# Tuning a nanobody against a PTS EIIB domain

The target is a PTS EIIB type-3 domain-containing protein from Bacilli, part of a family involved in sugar uptake. Its binding site spans helices and neighbouring loops.

Target sequence: MKVLLACGGGMSSSILAENLVAEAKKNGDEDFYMEATGTEAVGLKMQQEDWDALLLAPQVSFRKAHLQKEADAKGIPLIPIEGVLYTPMGIPDLYRLVKESVGK

Starting nanobody (VHH) sequence: EVQLVESGGGLVQPGGSLRLSCAASGFDSSDGETGWFRQAPGQEREFVAWIFLDEDFSYYSDSAKGRFTISRDNAKNTVYLQMNSLKPEDTGVYFCAKWWLSSSTGRAEESWGQGTQVTVSS

Structure prediction before any mutation:
């Protein structure tokens, strides 16, 4: 499963990505791949590679309408992350949400 | 040694205010995320407020929204929780938590403080 995170750019997205990959490994999903990128680069990333889901960080939620169009054009889910899921305690629930949304 | 130290808790009457502090030390990176959680007796720890230190963005639980404000002082490596209009249901132990990316391991790490007691009672 290959997941792109749209974010504001910064340490927060790298922290999330590392923790979500670690959670996936705990659940036997060794092929889980995640990359974070700024909202302005999502279109290019989507043209260059195939993704299973587009995640939207809470701090850039105002971009949802635009990024939904990018996800729809590729036929993949857009998953807005609630702020609580972007915390240490929310990682297991976030992984579960992503798995359910992608169907894997 | 990585440490988070909460302070500012205490006993307060309903409608009162408290300001909690979370001072961080011993991290090999000052960036990341910091937030507040609370735990009442017999309950699970619950989210209160969170701040993304590199983006000046904050997020609140429904119970905290409008009454509590999370803020930061980067020069002191300290995050604050201003709690106004306190209610008896706000009683509990308040913990701060920090996530950061360790420069020595390249992995995300987390740390929790030991907690500070807040009691709202007449």
């Amino acid at each position: 499963m290959k997941v792109l995170l749209a974010c504001g750019g910064g340490m927060s997205s790298s922290i999330l990505a590392e923790n979500l990959v670690a959670e996936a490994k705990k659940n036997g999903d060794e092929d889980f791949y995640m990359e974070a990128t700024g909202t302005e680069a999502v279109g290019l990333k989507m043209q260059q590679e195939d993704w299973d889901a587009l995640l939207l960080a809470p701090q850039v939620s105002f971009r949802k309408a635009h990024l939904q169009k990018e996800a729809d054009a590729k036929g993949i889910p857009l998953i807005p992350i609630e702020g609580v899921l972007y915390t240490p305690m929310g990682i297991p629930d976030l992984y579960r949400l992503v798995k359910e949304s992608v169907g894997k | 040694e990585v440490q988070l130290v909460e302070s500012g808790g205490g006993l307060v009457q309903p409608g009162g205010s408290l300001r909690l502090s979370c001072a961080a030390s011993g991290f090999d990176s000052s960036d990341g995320e910091t937030g507040w959680f609370r735990q009442a007796p017999g309950q699970e720890r619950e989210f209160v407020a969170w701040i993304f230190l590199d983006e000046d963005f904050s997020y609140y639980s429904d119970s905290a929204k409008g009454r509590f404000t999370i803020s930061r002082d980067n020069a002191k490596n300290t995050v604050y929780l201003q709690m106004n209009s306190l209610k008896p249901e706000d009683t509990g132990v308040y913990f701060c938590a920090k996530w950061w990316l360790s420069s020595s391991t390249g992995r995300a790490e987390e740390s929790w403080g030991q907690g500070t007691q807040v009691t709202v009672s007449s």

Numbering runs sequentially along each chain, without an antibody scheme. All structures and binding effects here are computed, not measured.

At the start, the binder's CDR1 and CDR2 loops meet target Ser12, CDR2 also reaches target Pro58 and Gln59, and CDR3 lies along target Ile15 and Glu18. Each variant is built on the running best and compared with it.

## G32S+E55P

Binder Gly32 in CDR1 grazes target Met11, Ser12 and Ile15, while Glu55 in CDR2 hydrogen-bonds to target Gln59. After G32S+E55P, does the nanobody bind more or less avidly?

Less avidly, the prediction suggests. No reliable pose emerges, so contacts cannot explain the loss, and neither mutation can be singled out.

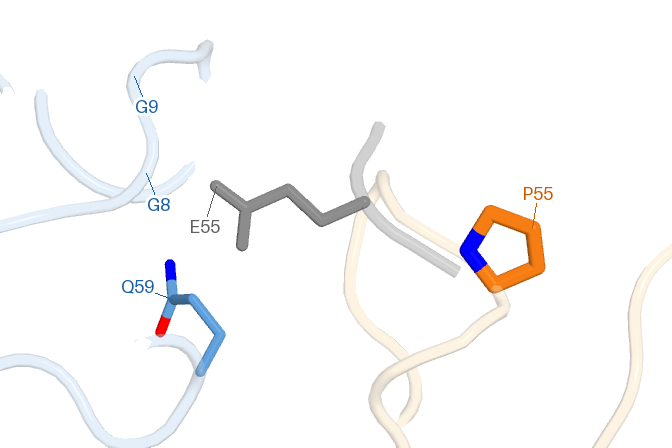
E55P overlaid on the earlier pose, with the old side chain gray, the new one orange, and target Gly8, Gly9 and Gln59 blue. Only one of the repeated predictions is pictured each time, with dashes for its possible hydrogen bonds; some don't hold up in repeat predictions, and the text doesn't count them.

## E33I

Binder Glu33 in CDR1 rests against target Ser12 and hydrogen-bonds to it. Does E33I leave binding unchanged?

No, predicted binding goes up, and this becomes the running best. Ile33 gives up the hydrogen bond but touches both target Ser12 and Tyr86. Binder Trp50 and Glu55 gain hydrogen bonds to the target backbone. A nonpolar side chain probably suits the tyrosine ring better than a charge does.

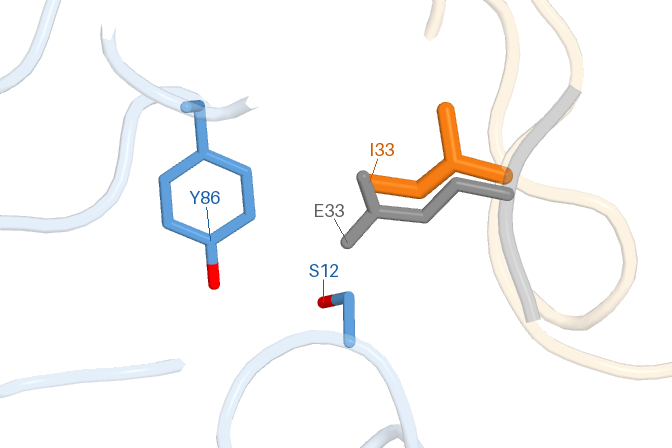
E33I beside target Ser12 and Tyr86.

## E55Y

Binder Glu55 now hydrogen-bonds to target Gln59 and the backbone of target Gly10. What's the verdict on E55Y?

Unfavourable, with weaker predicted binding. Tyr55 bonds instead to the backbone of target Gly8 and Gly9, which apparently does not make up for the glutamate's lost partners.

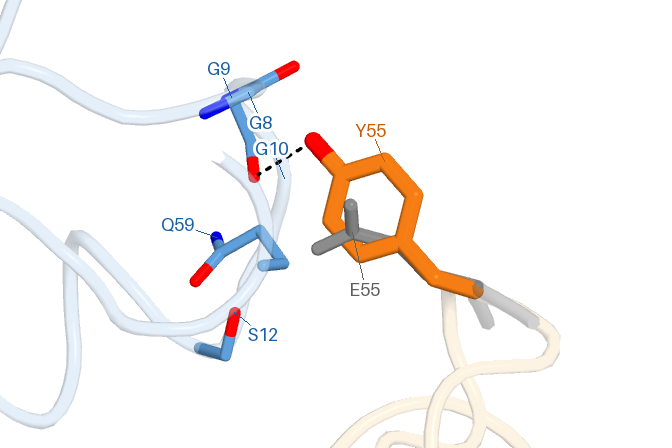
E55Y with target Gly8, Gly9, Gly10 and Gln59.

## F57R

Binder Phe57 in CDR2 lies against target Pro58 and Gln59. Does F57R make a better or a worse binder?

A far worse one, as modelled. The variant cannot be placed with confidence. A flexible, charged arginine may be a poor substitute for a flat ring against proline.

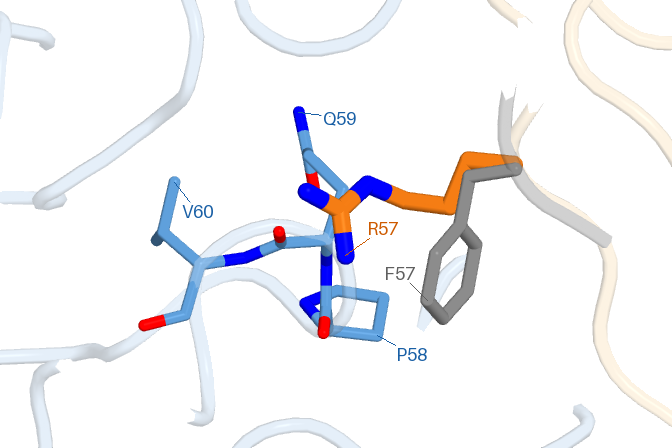
F57R overlaid on the earlier pose, near target Pro58, Gln59 and Val60.

## F52Q

Binder Phe52 in CDR2 contacts target Ser12, Gln59 and Tyr86. Is F52Q a favourable change?

It is predicted to be about neutral, and it is not kept. Gln52 leaves target Tyr86 but hydrogen-bonds to target Ser12 and Gln59. The polar gains plausibly offset the lost packing.

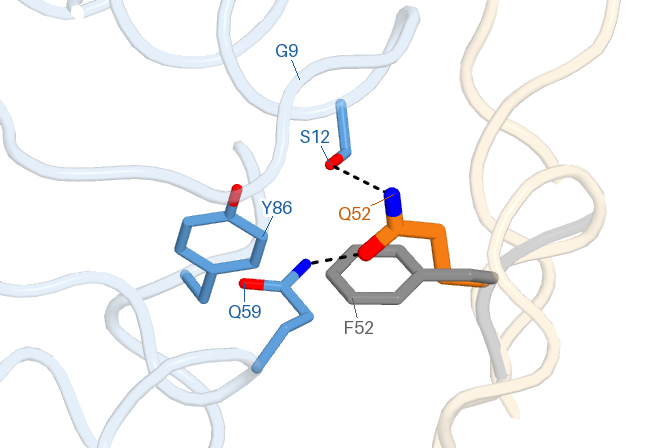
F52Q among target Ser12, Gln59 and Tyr86.

## F57H

Binder Phe57 still covers target Pro58 and Gln59. Is F57H something you would regret ordering?

Probably, since predicted binding gets far worse. There is no dependable pose to inspect, but histidine's smaller, more polar ring suggests that aromaticity alone is not enough.

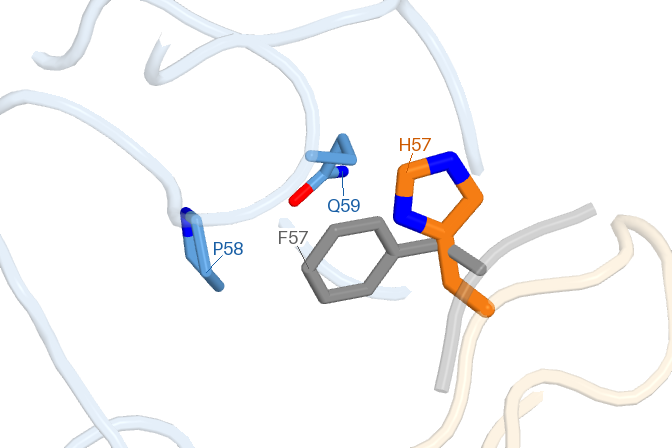
F57H beside target Pro58 and Gln59.

## F52W

Binder Phe52 sits among target Ser12, Gln59 and Tyr86. After F52W, is binding tighter or looser?

Looser, by prediction. Trp52 trades target Gln59 for Thr87, while binder Trp50 loses its hold on target Pro58, Gly83 and Tyr86. The larger ring seems to crowd its neighbour.

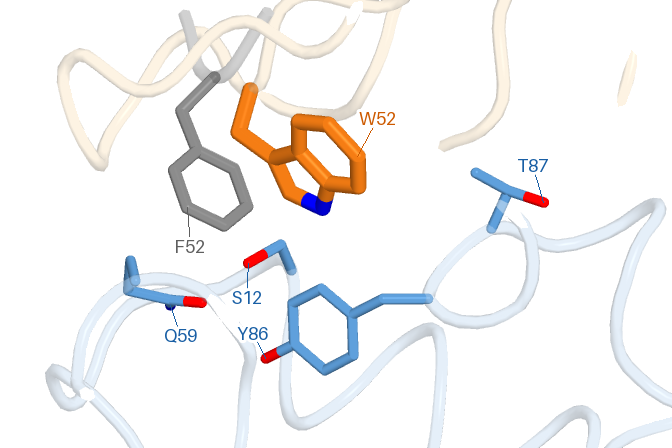
F52W with target Ser12, Gln59, Tyr86 and Thr87.

## D31P+Y59Q

Binder Asp31 in CDR1 touches target Met11. Binder Tyr59 in CDR2 contacts target Pro58, Glu82 and Gly83, hydrogen-bonding to that glycine's backbone. Does D31P+Y59Q leave binding unchanged?

No, computed binding rises, and both mutations join E33I in the running best. Pro31 only brushes target Met11. The binder's new Gln59 keeps the backbone bond and adds a hydrogen bond to target Glu82. That bond may help, as may a stiffer CDR1, but the two effects cannot be separated.

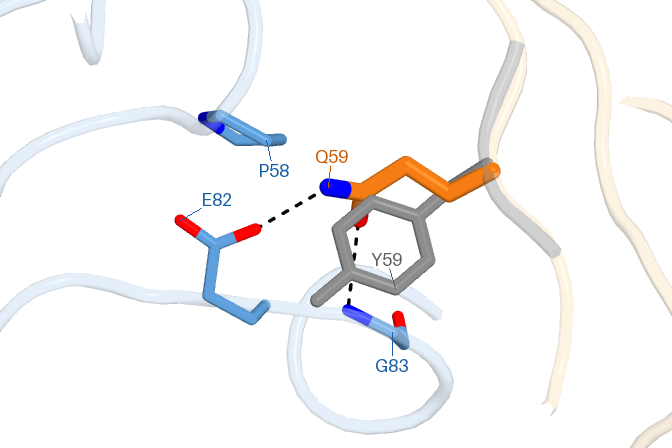
Y59Q with target Pro58, Glu82 and Gly83.

## A108N

Binder Ala108 in CDR3 nestles against target Ile15 and Glu18, and its backbone hydrogen-bonds to that glutamate. What's the verdict on A108N?

Unfavourable, as modelled binding weakens. Asn108 bonds to the backbone of target Ile15, but the bond to target Glu18 goes, as does binder Arg107's packing there. The extra bulk may shift the loop.

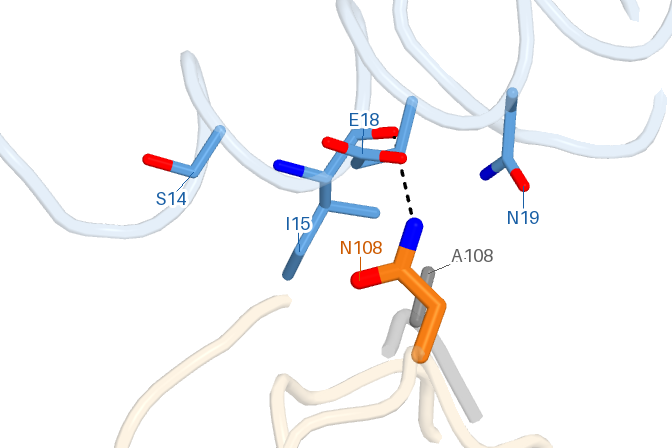
A108N near target Ile15 and Glu18.

## A108D

Binder Ala108 offers just a methyl side chain to target Ile15 and Glu18. Does A108D give a better or a worse binder?

A worse one is predicted. Asp108 touches both residues but loses the backbone hydrogen bond and brings a negative charge close to target Glu18. Repulsion probably contributes, though the loss with neutral asparagine suggests that size matters too.

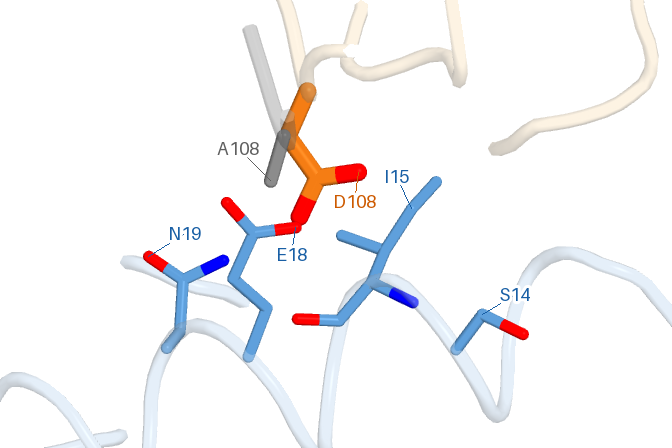
A108D near target Ile15 and Glu18.

## F52M

Binder Phe52 still presses on target Ser12, Gln59 and Tyr86. Is F52M a favourable change?

Yes, it is predicted to be, and it enters the running best. Met52 keeps target Gln59 and Tyr86. Binder Phe37 and Phe47 gain contact with target Thr87, and binder Trp99 with target Ile15, although binder Arg107 loses its salt bridge to target Glu18. Slimmer than the rings and less polar than glutamine, methionine may let the surrounding surface settle.

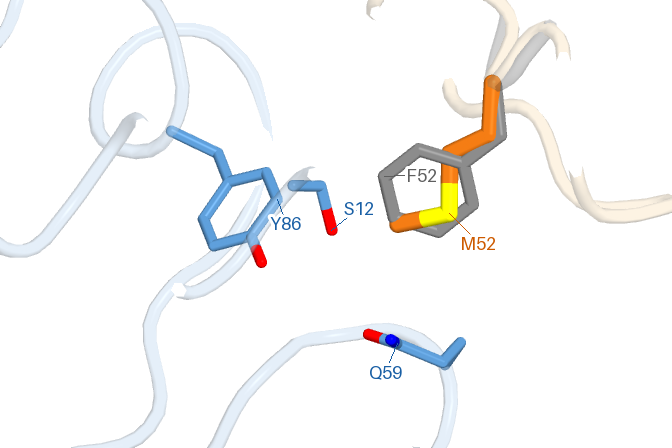
F52M among target Ser12, Gln59 and Tyr86.

## W100Y

Binder Trp100 in CDR3 only skims target Ile15. Would you regret ordering W100Y?

Probably, because expected binding gets worse. Tyr100 is just as peripheral, but contacts shift elsewhere: binder Trp99 loses target Ile15, and binder Phe47 loses target Thr87. Trp100 may help indirectly by shaping CDR3.

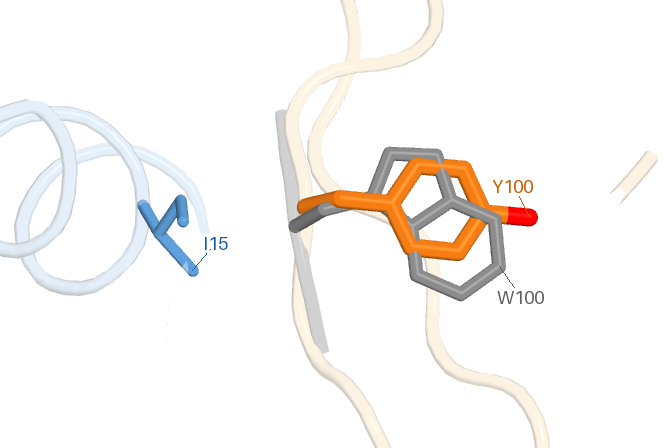
W100Y near target Ile15.

## M52F+E55P

Binder Met52 touches target Gln59 and Tyr86, and binder Glu55 hydrogen-bonds to that same glutamine. After M52F+E55P, does the nanobody bind more or less avidly?

Far less avidly, by prediction, and without a trustworthy pose. Restoring Phe52 undoes a gain, but earlier designs tolerate it. Proline probably adds to the damage by removing a hydrogen bond and constraining CDR2.

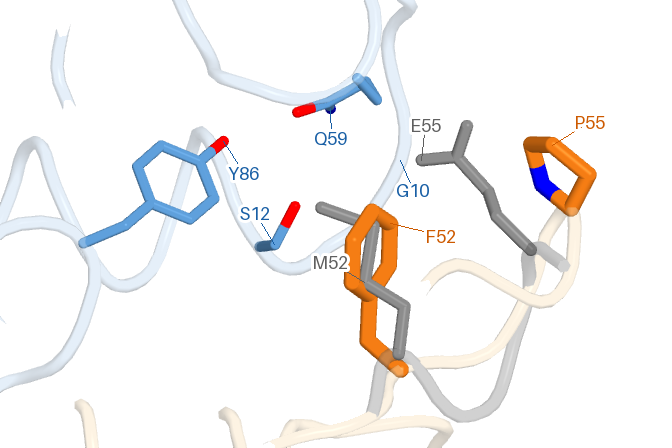
M52F+E55P with target Gly10, Ser12, Gln59 and Tyr86.

## F57N

The ring of binder Phe57 rests on target Pro58 and Gln59. Does F57N leave binding unchanged?

No, predicted binding falls steeply. Asn57 retains target Gln59 but loses Pro58, and binder Gln59 loses its bond to target Glu82. Covering the proline with a broad nonpolar face appears important.

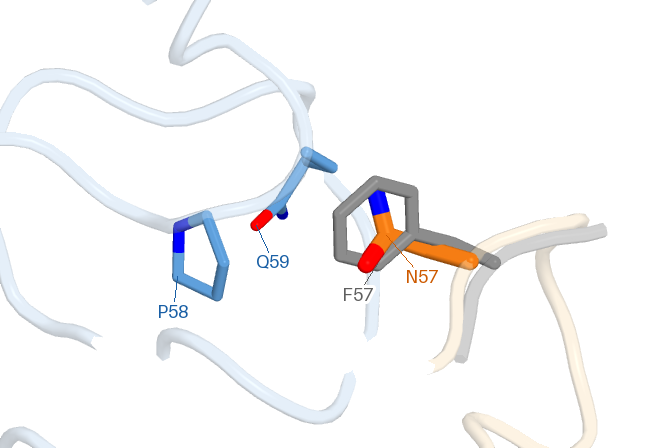
F57N beside target Pro58 and Gln59.

## G106R

Binder Gly106 in CDR3 hardly reaches target Glu18. What's the verdict on G106R?

Neutral. Computed binding is about the same, and the running best stands. Arg106 also makes only marginal contact, so the opposite charges presumably never pair closely enough to help.

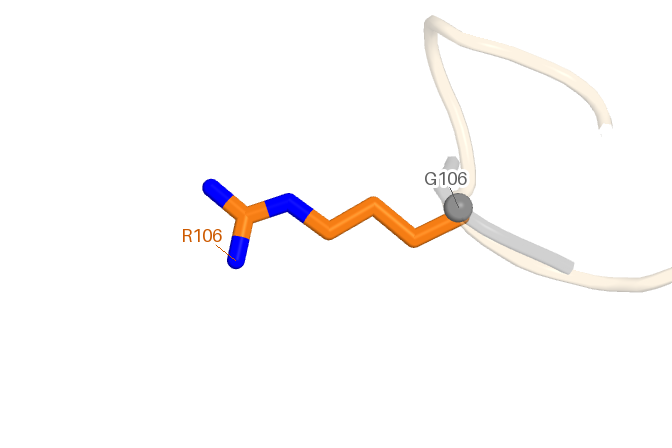
G106R, with no target residue close enough to draw.

## D54E+F57P

Binder Asp54 in CDR2 hydrogen-bonds to the backbone of target Met11, while binder Phe57 meets target Pro58 and Gln59. Does D54E+F57P make a better or a worse binder?

A far worse one, as modelled. Glu54 finds no lasting partner. Pro57 still touches both target residues, but binder Gln59 loses its bond to target Glu82. Either the longer acid or the loss of the aromatic ring could be responsible.

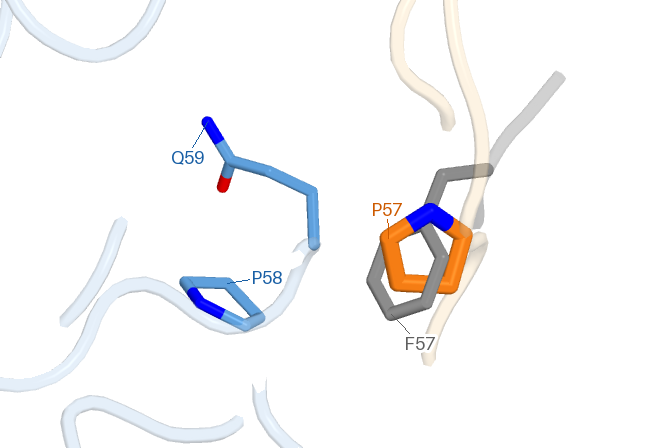
F57P beside target Pro58 and Gln59.

## P31D+W100L

Binder Pro31 lightly touches target Met11, as binder Trp100 does target Ile15. Is P31D+W100L a favourable change?

No, it is predicted to be strongly unfavourable. Asp31 regains packing against target Met11, Leu100 stays peripheral, and binder Phe47 loses target Thr87. These modest shifts do not explain so large a drop, and neither mutation is tested alone.

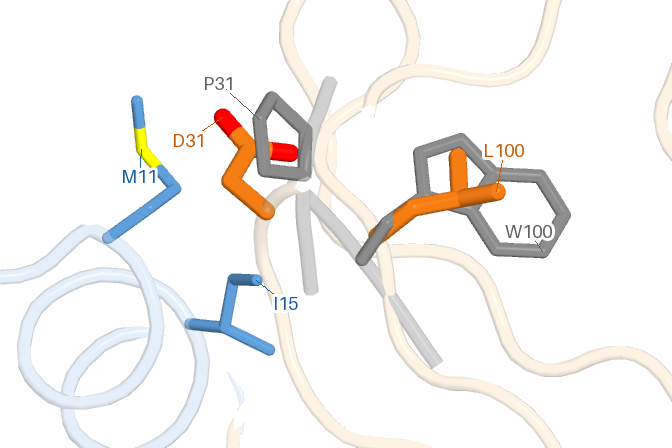
P31D+W100L with target Met11 and Ile15.

## E33I+D31P+Y59Q+F52M

The overall best carries these four mutations and is predicted to bind far better than the start, with a confidently modelled interface.

Final sequence: EVQLVESGGGLVQPGGSLRLSCAASGFDSSPGITGWFRQAPGQEREFVAWIMLDEDFSQYSDSAKGRFTISRDNAKNTVYLQMNSLKPEDTGVYFCAKWWLSSSTGRAEESWGQGTQVTVSS

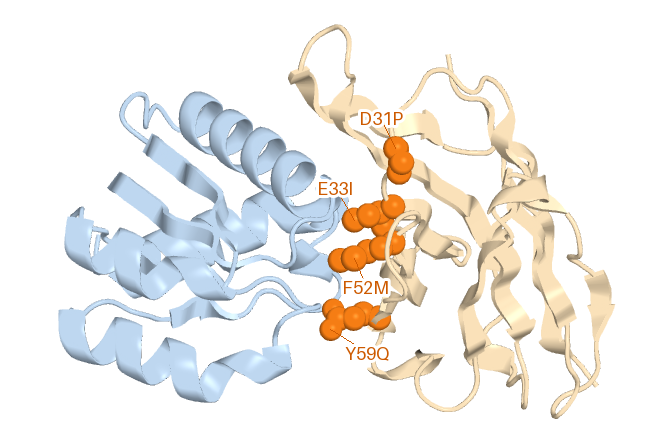
The final complex, with the target pale blue, the binder pale orange and the mutated side chains as orange spheres.

## What this target wants

The predictions favour a largely nonpolar interface built around CDR2. Binder Phe57 covers target Pro58, and every variant replacing it fares far worse. Beside target Tyr86, the binder does best with aliphatic Ile33 and flexible Met52. Binder Phe37, Phe47, Trp50 and Trp99 pack around target Thr87, though none is varied here.

Hydrogen bonds complete the modelled interface: binder Asp54 to the backbone of target Met11, binder Glu55 to target Gln59, and binder Gln59 to target Glu82 and Gly83. In CDR3, the predictions favour keeping Ala108 small and retaining Trp100 despite its slight contact.

On the binder, they argue against tryptophan at 52, tyrosine and probably proline at 55, polar or charged residues at 57, and asparagine or aspartate at 108.